User: The target is FMN-dependent NADPH-azoreductase: MATAKIIALAGSLRKNSFNQAVINHAAQLAQQQGGEVEVISLAELNLPMFDEDIEAQGVPSSAQQLKDKLRSADAILLASPEYNGSITAVLKNAIDWASRTEAGATPAFRNKVVALFAASPGGLGGLRGLNHVRDILSGIGALVLGDQLAIAGIHGFVNDQGELTDSATSEKIAGLTSQLIDVTSKLKS

The starting antibody Fv, numbered sequentially along each chain, is: VH: QVQLVQSGAEVKKPGASVKVSCKASGYTDGFFRIHWVRQAPGQGLEWMGWIFLNSSRTNYAQKVQGRVTMTADTSTSTAYMDLRSLRSDDTAVYYCARKADGSSRYVWGQGTTVTVSS VL: DIVMTQTPLSLSVTPGQPASISCKSSQSLLNVFGYNYLYWYLQKPGQPPQLLIYEVSKRASGVPDRFSGSGSGTDFTLKISRVEAEDVGIYYCMQDNFVKVTFGQGTKVEIK

Predicted complex (target, then binder):
Amino acid sequence: MATAKIIALAGSLRKNSFNQAVINHAAQLAQQQGGEVEVISLAELNLPMFDEDIEAQGVPSSAQQLKDKLRSADAILLASPEYNGSITAVLKNAIDWASRTEAGATPAFRNKVVALFAASPGGLGGLRGLNHVRDILSGIGALVLGDQLAIAGIHGFVNDQGELTDSATSEKIAGLTSQLIDVTSKLKS
Amino acid sequence: QVQLVQSGAEVKKPGASVKVSCKASGYTDGFFRIHWVRQAPGQGLEWMGWIFLNSSRTNYAQKVQGRVTMTADTSTSTAYMDLRSLRSDDTAVYYCARKADGSSRYVWGQGTTVTVSS
Amino acid sequence: DIVMTQTPLSLSVTPGQPASISCKSSQSLLNVFGYNYLYWYLQKPGQPPQLLIYEVSKRASGVPDRFSGSGSGTDFTLKISRVEAEDVGIYYCMQDNFVKVTFGQGTKVEIK
């Protein structure tokens, strides 16, 4: 069975964000299920705001790194916080940089299988923002899974270290992650 | 609120196969694993494997690897456990189990008695 | 595979006296998330297992407070502060590391 190469990414710069906790958890469950997983930190990449004048002077090394990693991957575990009912500025910026395609290159998001997660303290768990993220990624050629997971009341499921500790929530994350691996493996074979 | 209802008792001869069903009813989704656990007379609980209903991905206990196949039908929320090349020591009660939605508690099916005798 | 070892395998208790059951794992159950998915079940004759304790020390709904669980890593304990007649049965520890599940051998608890 072909090993799925997976990028895990949260649309937040905060070290202890709820969405970072969810995607770290999903990444570990994917590794346990046989996936080859790399977690990307937007904070560590320190992407500048997308600007065509910056791009024209030379693609920043952090933007090129993100693009190269996505091109080499088969699938994406993506946790997207909801700001104002929509995608975060930092996640949209990462997508804007990574979707820039040089002549002759394969677009970074084309045919990537994507599993969408969101988490918030609120009752909808970031669900509204996920609809916008789905439209964005589908519009640039990603294969977004029909199932998604919006985790309401996330503050009750994390410990003081910011780690997700709820067994029932872990089961749901593992289930969506399993679906990501299954679809990815079938597409590679 | 989830309930697991299993198929009825089976009597089989050595070398045959048996397929036990486990239907999840009430409120369910496909993210949860269904576990299969058996118990031979006078013996302890033995985990056989699990299946994710939505992906049909499985993991089997080493002892039954190669003889067991677990499948799922997402349209009916039903998991199946097929055990082949039956031996007399496969005589047991077979249970399915999964976590209740929103809980760390496992819900168990009522059990299915499989008797293997010549 | 993780092996779960219970001691004792059989326990005869005078009603009203405490009981203690040990469960040891062959590997640390402290998962990559920093906690243990360790469960205790009671099985009465002819019934499926009934959950007593989940996540080491949390009592399931309806379980009396005379049942308590403790432990970490490789060593776990179920205590019954005062054994009653309805507590008779076989007790199992179980671990679920999201890869495989393992049960202990069981501890039969009887009343003297």

Advisor: All structures, and all verdicts on whether binding rises, falls or holds, are computed rather than measured.

User: Light-chain Tyr35 rests against target Thr165. Classify the Y35G variant as affinity-enhancing, affinity-reducing or neutral.

Advisor: Affinity-enhancing, by prediction, so it becomes the parent. Glycine makes no stable contact, but light-chain Tyr37 takes over target Thr165 and heavy-chain Phe31 reaches target Leu149. Removing the ring may let the antibody settle closer.

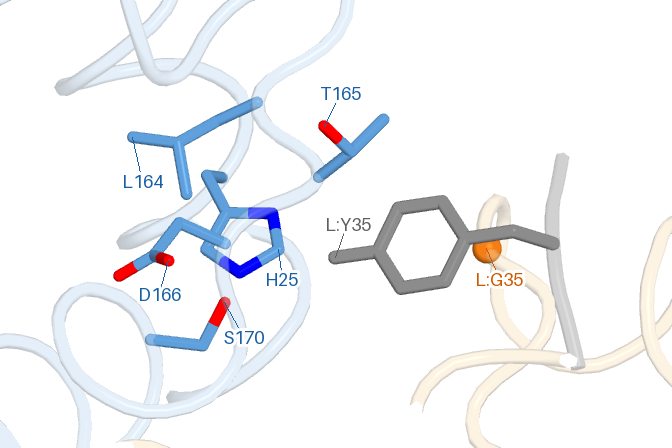
Light-chain Y35G, old residue gray and new orange, with target Leu164, Thr165 and Asp166 in blue. Dashes in these pictures mark polar contacts in a single prediction; the text goes by what most predictions agree on, which may be fewer bonds.

User: Heavy-chain Phe31 touches target Asp147, Leu149, Lys172, Gly175 and Leu176. Light-chain Glu55 hydrogen-bonds to target Ser167, near the like-charged Asp166. Would heavy-chain F31N + light-chain E55N bind better or worse than the parent?

Advisor: Worse, as modelled. Heavy-chain Asn31 touches target Gly175 and hydrogen-bonds to Asp147 and Gln179, while light-chain Asn55 only grazes the target. Lost ring packing and Ser167 bonds probably outweigh any relief of repulsion.

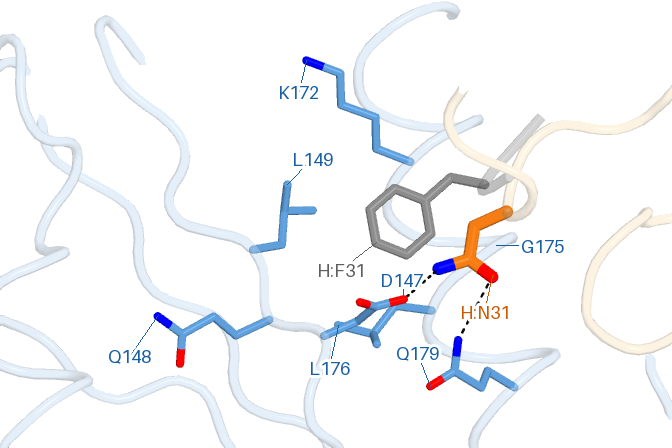
Heavy-chain F31N with target Asp147, Gly175 and Gln179.

User: Heavy-chain Asn54 hydrogen-bonds to the backbone of target Gly175, which heavy-chain Phe31 also covers. Is binding lower or higher after heavy-chain F31R + N54L?

Advisor: Predicted binding is far lower. No reliable pose emerges, so the new contacts are unknown, though leucine's side chain cannot supply that hydrogen bond.

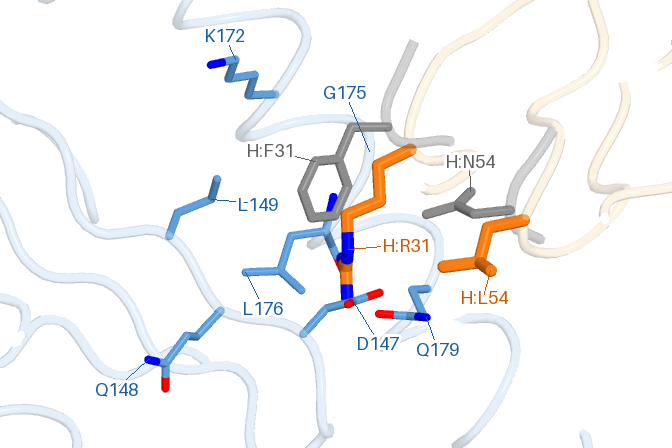
Heavy-chain F31R + N54L laid onto the parent's pose, with target Asp147, Lys172 and Gly175.

User: Light-chain Phe98 lies against target Leu29, Ser170, Glu171 and Ala174. Say whether F98M raises binding.

Advisor: It doesn't; computed binding is flat, and the parent stays. Methionine keeps only target Leu29, so a flexible hydrophobic side chain apparently suffices in this parent.

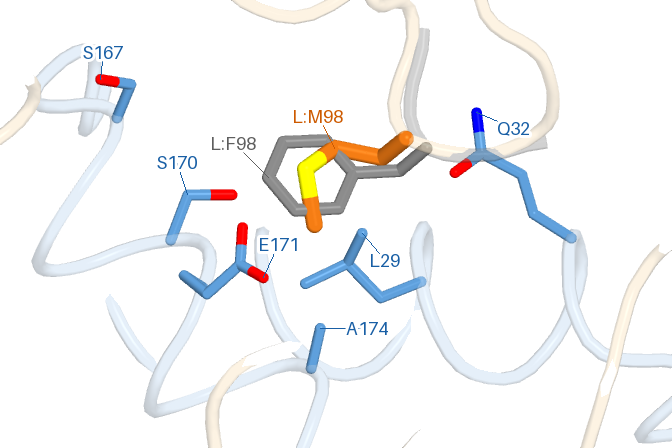
Light-chain F98M with target Leu29, Ser170 and Ala174.

User: Light-chain Tyr37 touches target Thr165 and Ser167 and hydrogen-bonds to Ser170, while heavy-chain Phe31 still lies against target Asp147 and Leu176. How would you classify heavy-chain F31E + light-chain Y37L?

Advisor: Strongly affinity-reducing in the prediction, with no dependable pose. Glutamate might repel target Asp147, and leucine lacks tyrosine's hydroxyl, but their effects cannot be separated.

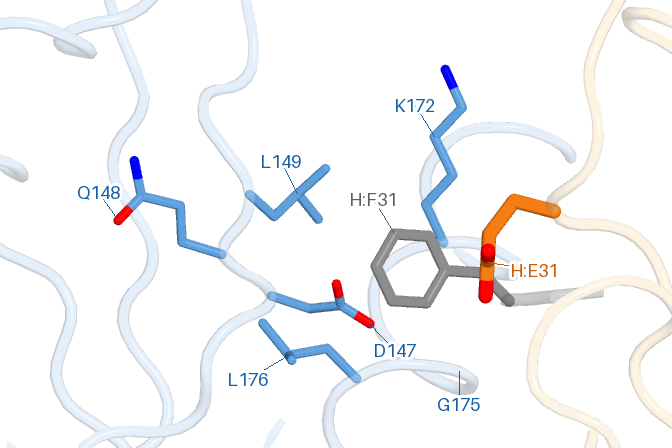
Heavy-chain F31E with target Asp147, Leu149 and Lys172.

User: Heavy-chain Ser55 hydrogen-bonds to target Ser178 and touches Asp182; light-chain Tyr39 hydrogen-bonds to target Ser167. Would heavy-chain S55Y + light-chain Y39N bind better or worse?

Advisor: Far worse than the parent, by prediction, and its placement is uncertain. Tyrosine may crowd the serine's space, while asparagine may be too short to reach target Ser167.

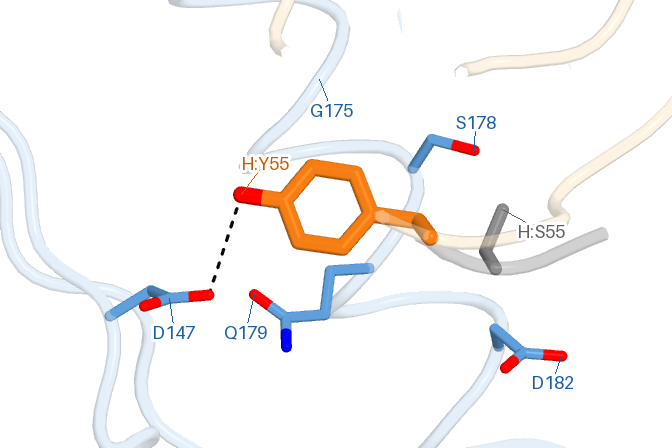
Heavy-chain S55Y with target Ser178, Gln179 and Asp182.

User: Heavy-chain Lys99 forms a salt bridge with target Glu171 and bonds to Ser167's backbone; heavy-chain Gly102 brushes target Ala168. Is binding lower or higher after K99L + G102D?

Advisor: Higher, as computed, making this the parent. In the heavy chain, Leu99 nestles against target Ser167 and Ala168, Asp102 finds no lasting partner, and Phe32 gains target Ala168. Heavy-chain Ser103 now bonds to target Asp166 and takes over the Ala168 backbone from heavy-chain Ser104. A rearranged CDR-H3 may more than repay the lost salt bridge, though neither mutation can be credited alone.

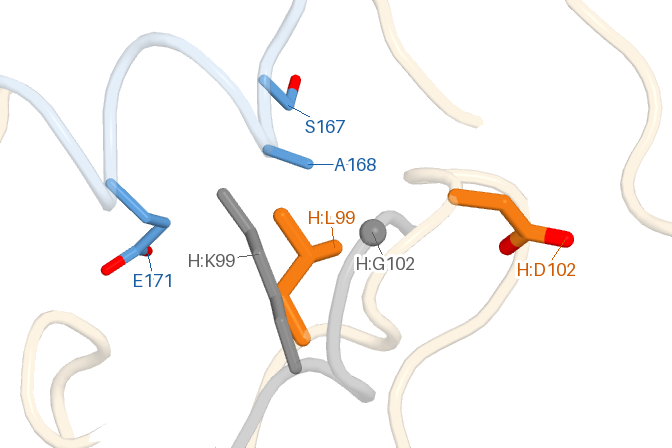
Heavy-chain K99L + G102D with target Ser167, Ala168 and Glu171.

User: Light-chain Phe98 still spans target Leu29, Ser170, Glu171 and Ala174. Say whether F98L raises binding.

Advisor: It doesn't; it sharply lowers predicted binding. Leucine keeps only target Leu29, just as the tolerated methionine does, so contacts don't explain the difference. Leucine's branching or the changed parent may matter.

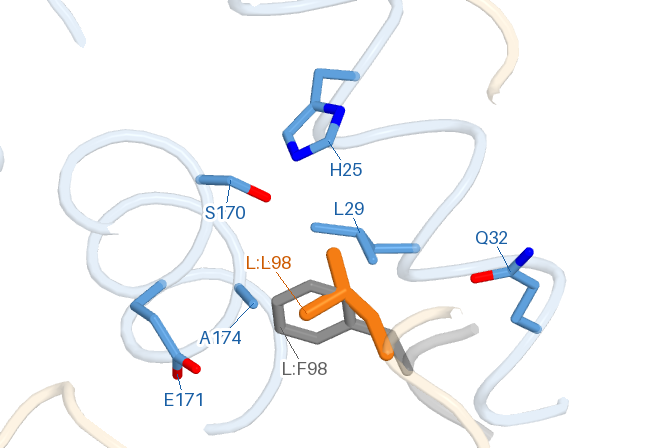
Light-chain F98L with target Leu29, Glu171 and Ala174.

User: Heavy-chain Phe32 sits against target Ala168, Glu171 and Lys172. Classify the F32L variant.

Advisor: Strongly affinity-reducing, as modelled. Leucine loses target Ala168, and heavy-chain Ser103 loses its bonds to target Asp166 and Ala168. The larger, flat ring probably helps brace CDR-H3.

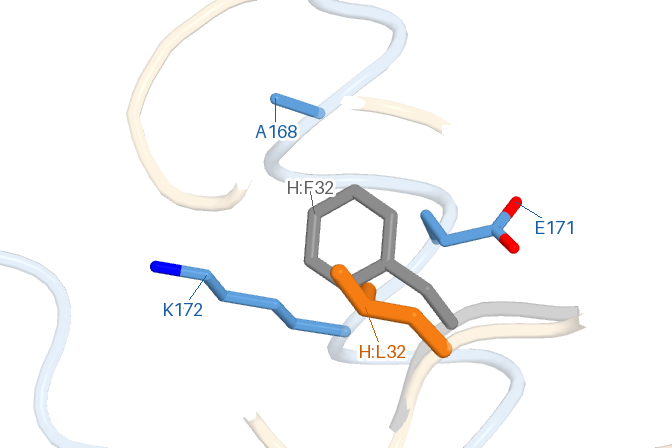
Heavy-chain F32L with target Ala168, Glu171 and Lys172.

User: Heavy-chain Arg57 bonds to the backbone of target Gln33 and lies along Ser178, Ile181 and Asp182. Would R57L bind better or worse?

Advisor: Neither; expected binding is about the same, so arginine stays. Leucine retains target Ser178 and Ile181, suggesting that packing matters more here than charge.

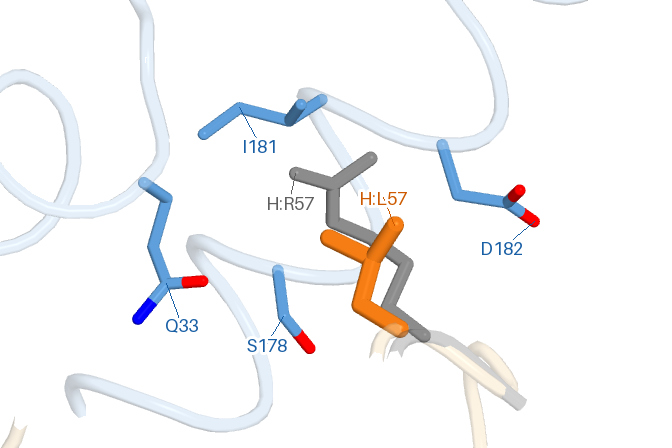
Heavy-chain R57L with target Gln33, Ser178 and Ile181.

User: Neither heavy-chain Gly30 nor light-chain Val32 consistently touches the target in this parent. Is binding lower or higher after heavy-chain G30N + light-chain V32P?

Advisor: Higher, by prediction, and both mutations carry forward. The asparagine makes no stable contact, but the proline meets target Gln28, and heavy-chain Ser103 adds a bond to target Ser167's backbone. Either mutation could help by restricting loop flexibility.

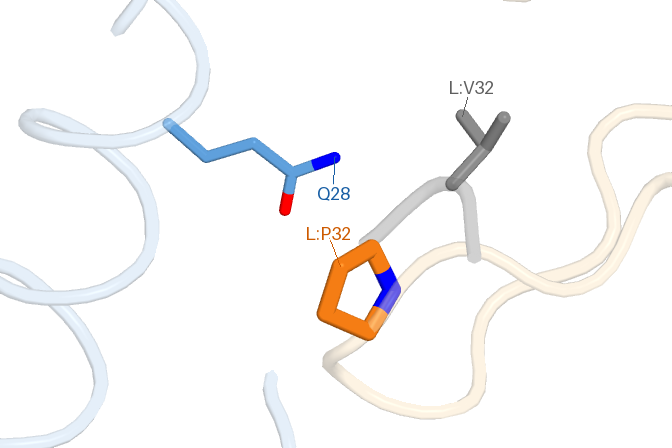
Light-chain V32P with target Gln28, the old binder laid onto the new pose.

User: Heavy-chain Ser55 and Arg57 hydrogen-bond to target Ser178 and Gln33, respectively, and both touch Asp182. Say whether S55W + R57V raises binding.

Advisor: It doesn't; computed binding falls steeply. Tryptophan meets target Gln179 instead, and valine touches Ser178 and Asp182 but misses Ile181. Their hydrogen bonds disappear, as does heavy-chain Asn54's to target Gly175. Since R57L is tolerated, tryptophan's bulk is the likelier cause, although valine may contribute.

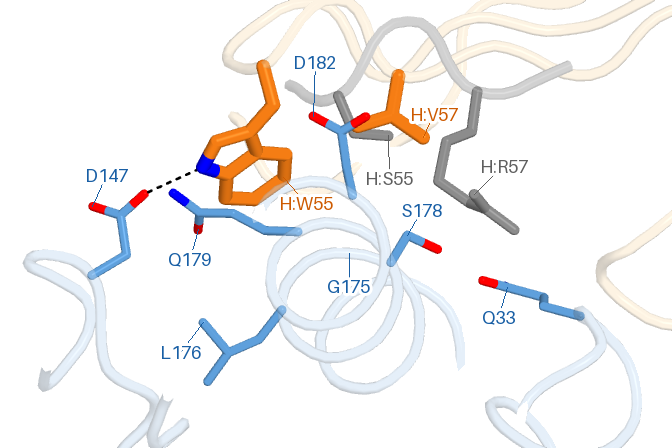
Heavy-chain S55W + R57V with target Ser178, Gln179 and Asp182.

User: Light-chain Tyr37 touches target Thr165 and bonds to Ser170; light-chain Asp96 sits near the similarly negative target Glu171. Classify Y37H + D96L.

Advisor: Predicted to be strongly affinity-reducing. Histidine only skims target Ser167, leucine has no steady partner, and heavy-chain Ser103 loses bonds to target Asp166 and Ser167. Losing tyrosine's reach may outweigh removing the repulsion, or the aspartate may support the loops.

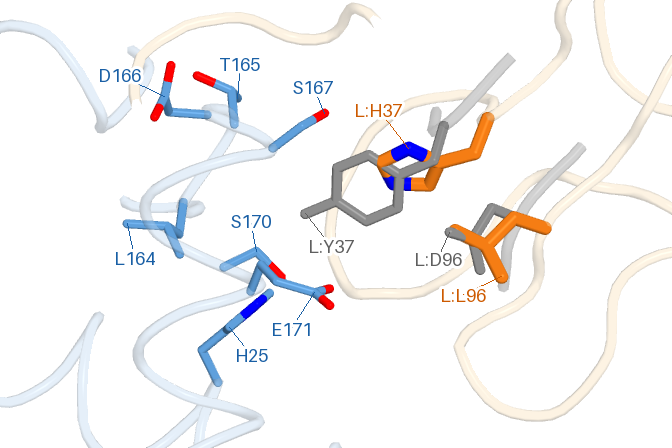
Light-chain Y37H + D96L with target Thr165, Ser170 and Glu171.

User: Heavy-chain Phe31 now covers target Asp147, Lys172, Gly175 and Leu176. Would F31P bind better or worse?

Advisor: Far worse than the parent, as modelled. Proline retains only target Gly175, and heavy-chain Phe32 and Ser103 also lose contacts. This lone mutation suggests the broad ring matters, though proline may also distort the loop.

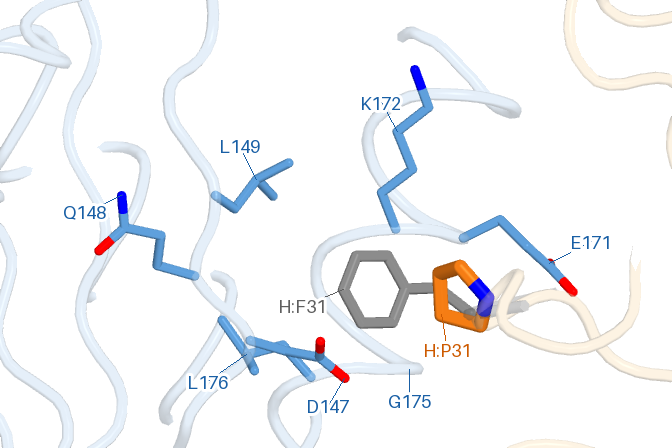
Heavy-chain F31P with target Asp147, Gly175 and Leu176.

User: Light-chain Val99 leans on target Gln32. Is binding lower or higher after V99Y?

Advisor: Neither; predicted binding is essentially the same, and valine stays. Tyrosine hardly reaches target Gln32, but a new bond to it from the backbone of light-chain Asn97 may compensate.

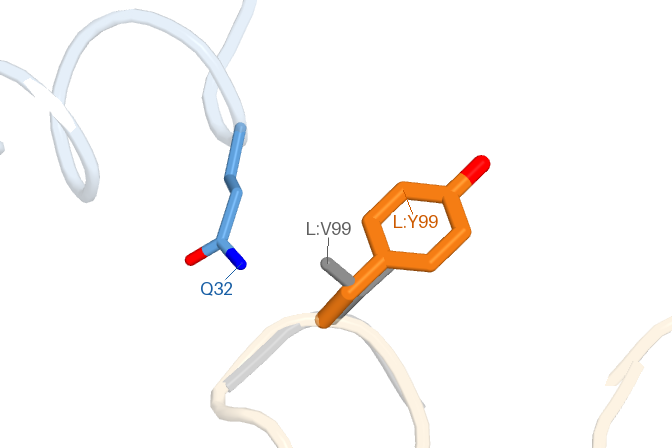
Light-chain V99Y with target Gln32.

User: Heavy-chain Leu99 contacts target Ser167 and Ala168; light-chain Val101 has no stable target contact. Say whether heavy-chain L99P + light-chain V101T raises binding.

Advisor: It doesn't; computed binding is flat, so the parent stands. Proline shifts to target Glu171, and threonine remains unengaged. Target Ser167 loses its bond to light-chain Tyr39 but gains one to heavy-chain Ser103, while light-chain Phe33 picks up target Leu29. These changes plausibly cancel.

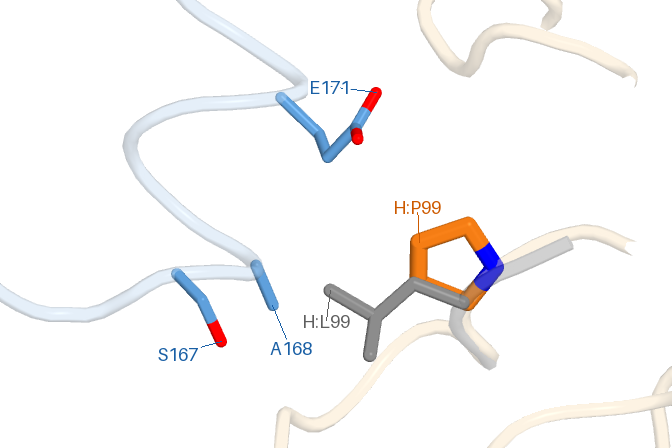
Heavy-chain L99P with target Ser167, Ala168 and Glu171.

User: Which design is best overall?

Advisor: The one carrying heavy-chain G30N + K99L + G102D and light-chain V32P + Y35G: VH: QVQLVQSGAEVKKPGASVKVSCKASGYTDNFFRIHWVRQAPGQGLEWMGWIFLNSSRTNYAQKVQGRVTMTADTSTSTAYMDLRSLRSDDTAVYYCARLADDSSRYVWGQGTTVTVSS VL: DIVMTQTPLSLSVTPGQPASISCKSSQSLLNPFGGNYLYWYLQKPGQPPQLLIYEVSKRASGVPDRFSGSGSGTDFTLKISRVEAEDVGIYYCMQDNFVKVTFGQGTKVEIK

It is predicted to bind far better than the start, with a confidently modelled interface.

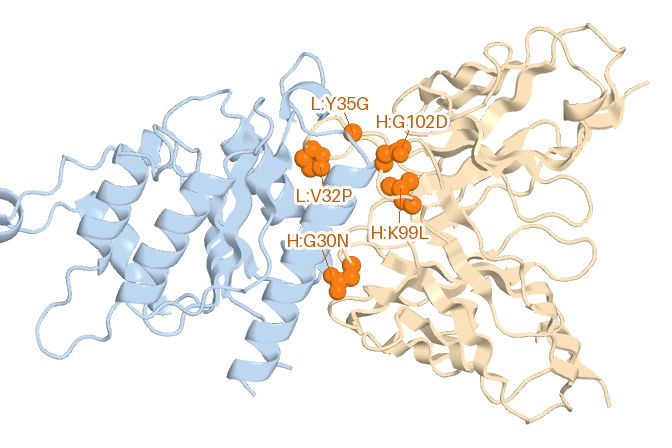
The final complex, target pale blue and binder pale orange, with side chains that differ from the start as orange spheres.

User: What does this target want from a binder?

Advisor: The predictions favor aromatic packing along the target helix from Ser167 to Asp182, supplied by heavy-chain Phe31, Phe32 and the untested Phe52, plus light-chain Phe98. They also favor hydrogen-bonding side chains: heavy-chain Ser103 and light-chain Tyr37, Tyr39 and Glu55 near the helix's start, and small polar heavy-chain Asn54 and Ser55 near target Ser178. Heavy-chain Arg33, also untested, pairs with target Glu171.

Heavy-chain positions 57 and 99 accept nonpolar side chains. In the light chain, glycine is favored at 35, and possibly proline at 32. The predictions argue against replacing heavy-chain Phe31 or Phe32 and against leucine at light-chain 98. On the evidence of paired mutations only, they also discourage shortening light-chain Tyr37 or Tyr39 and placing a bulky ring at heavy-chain 55.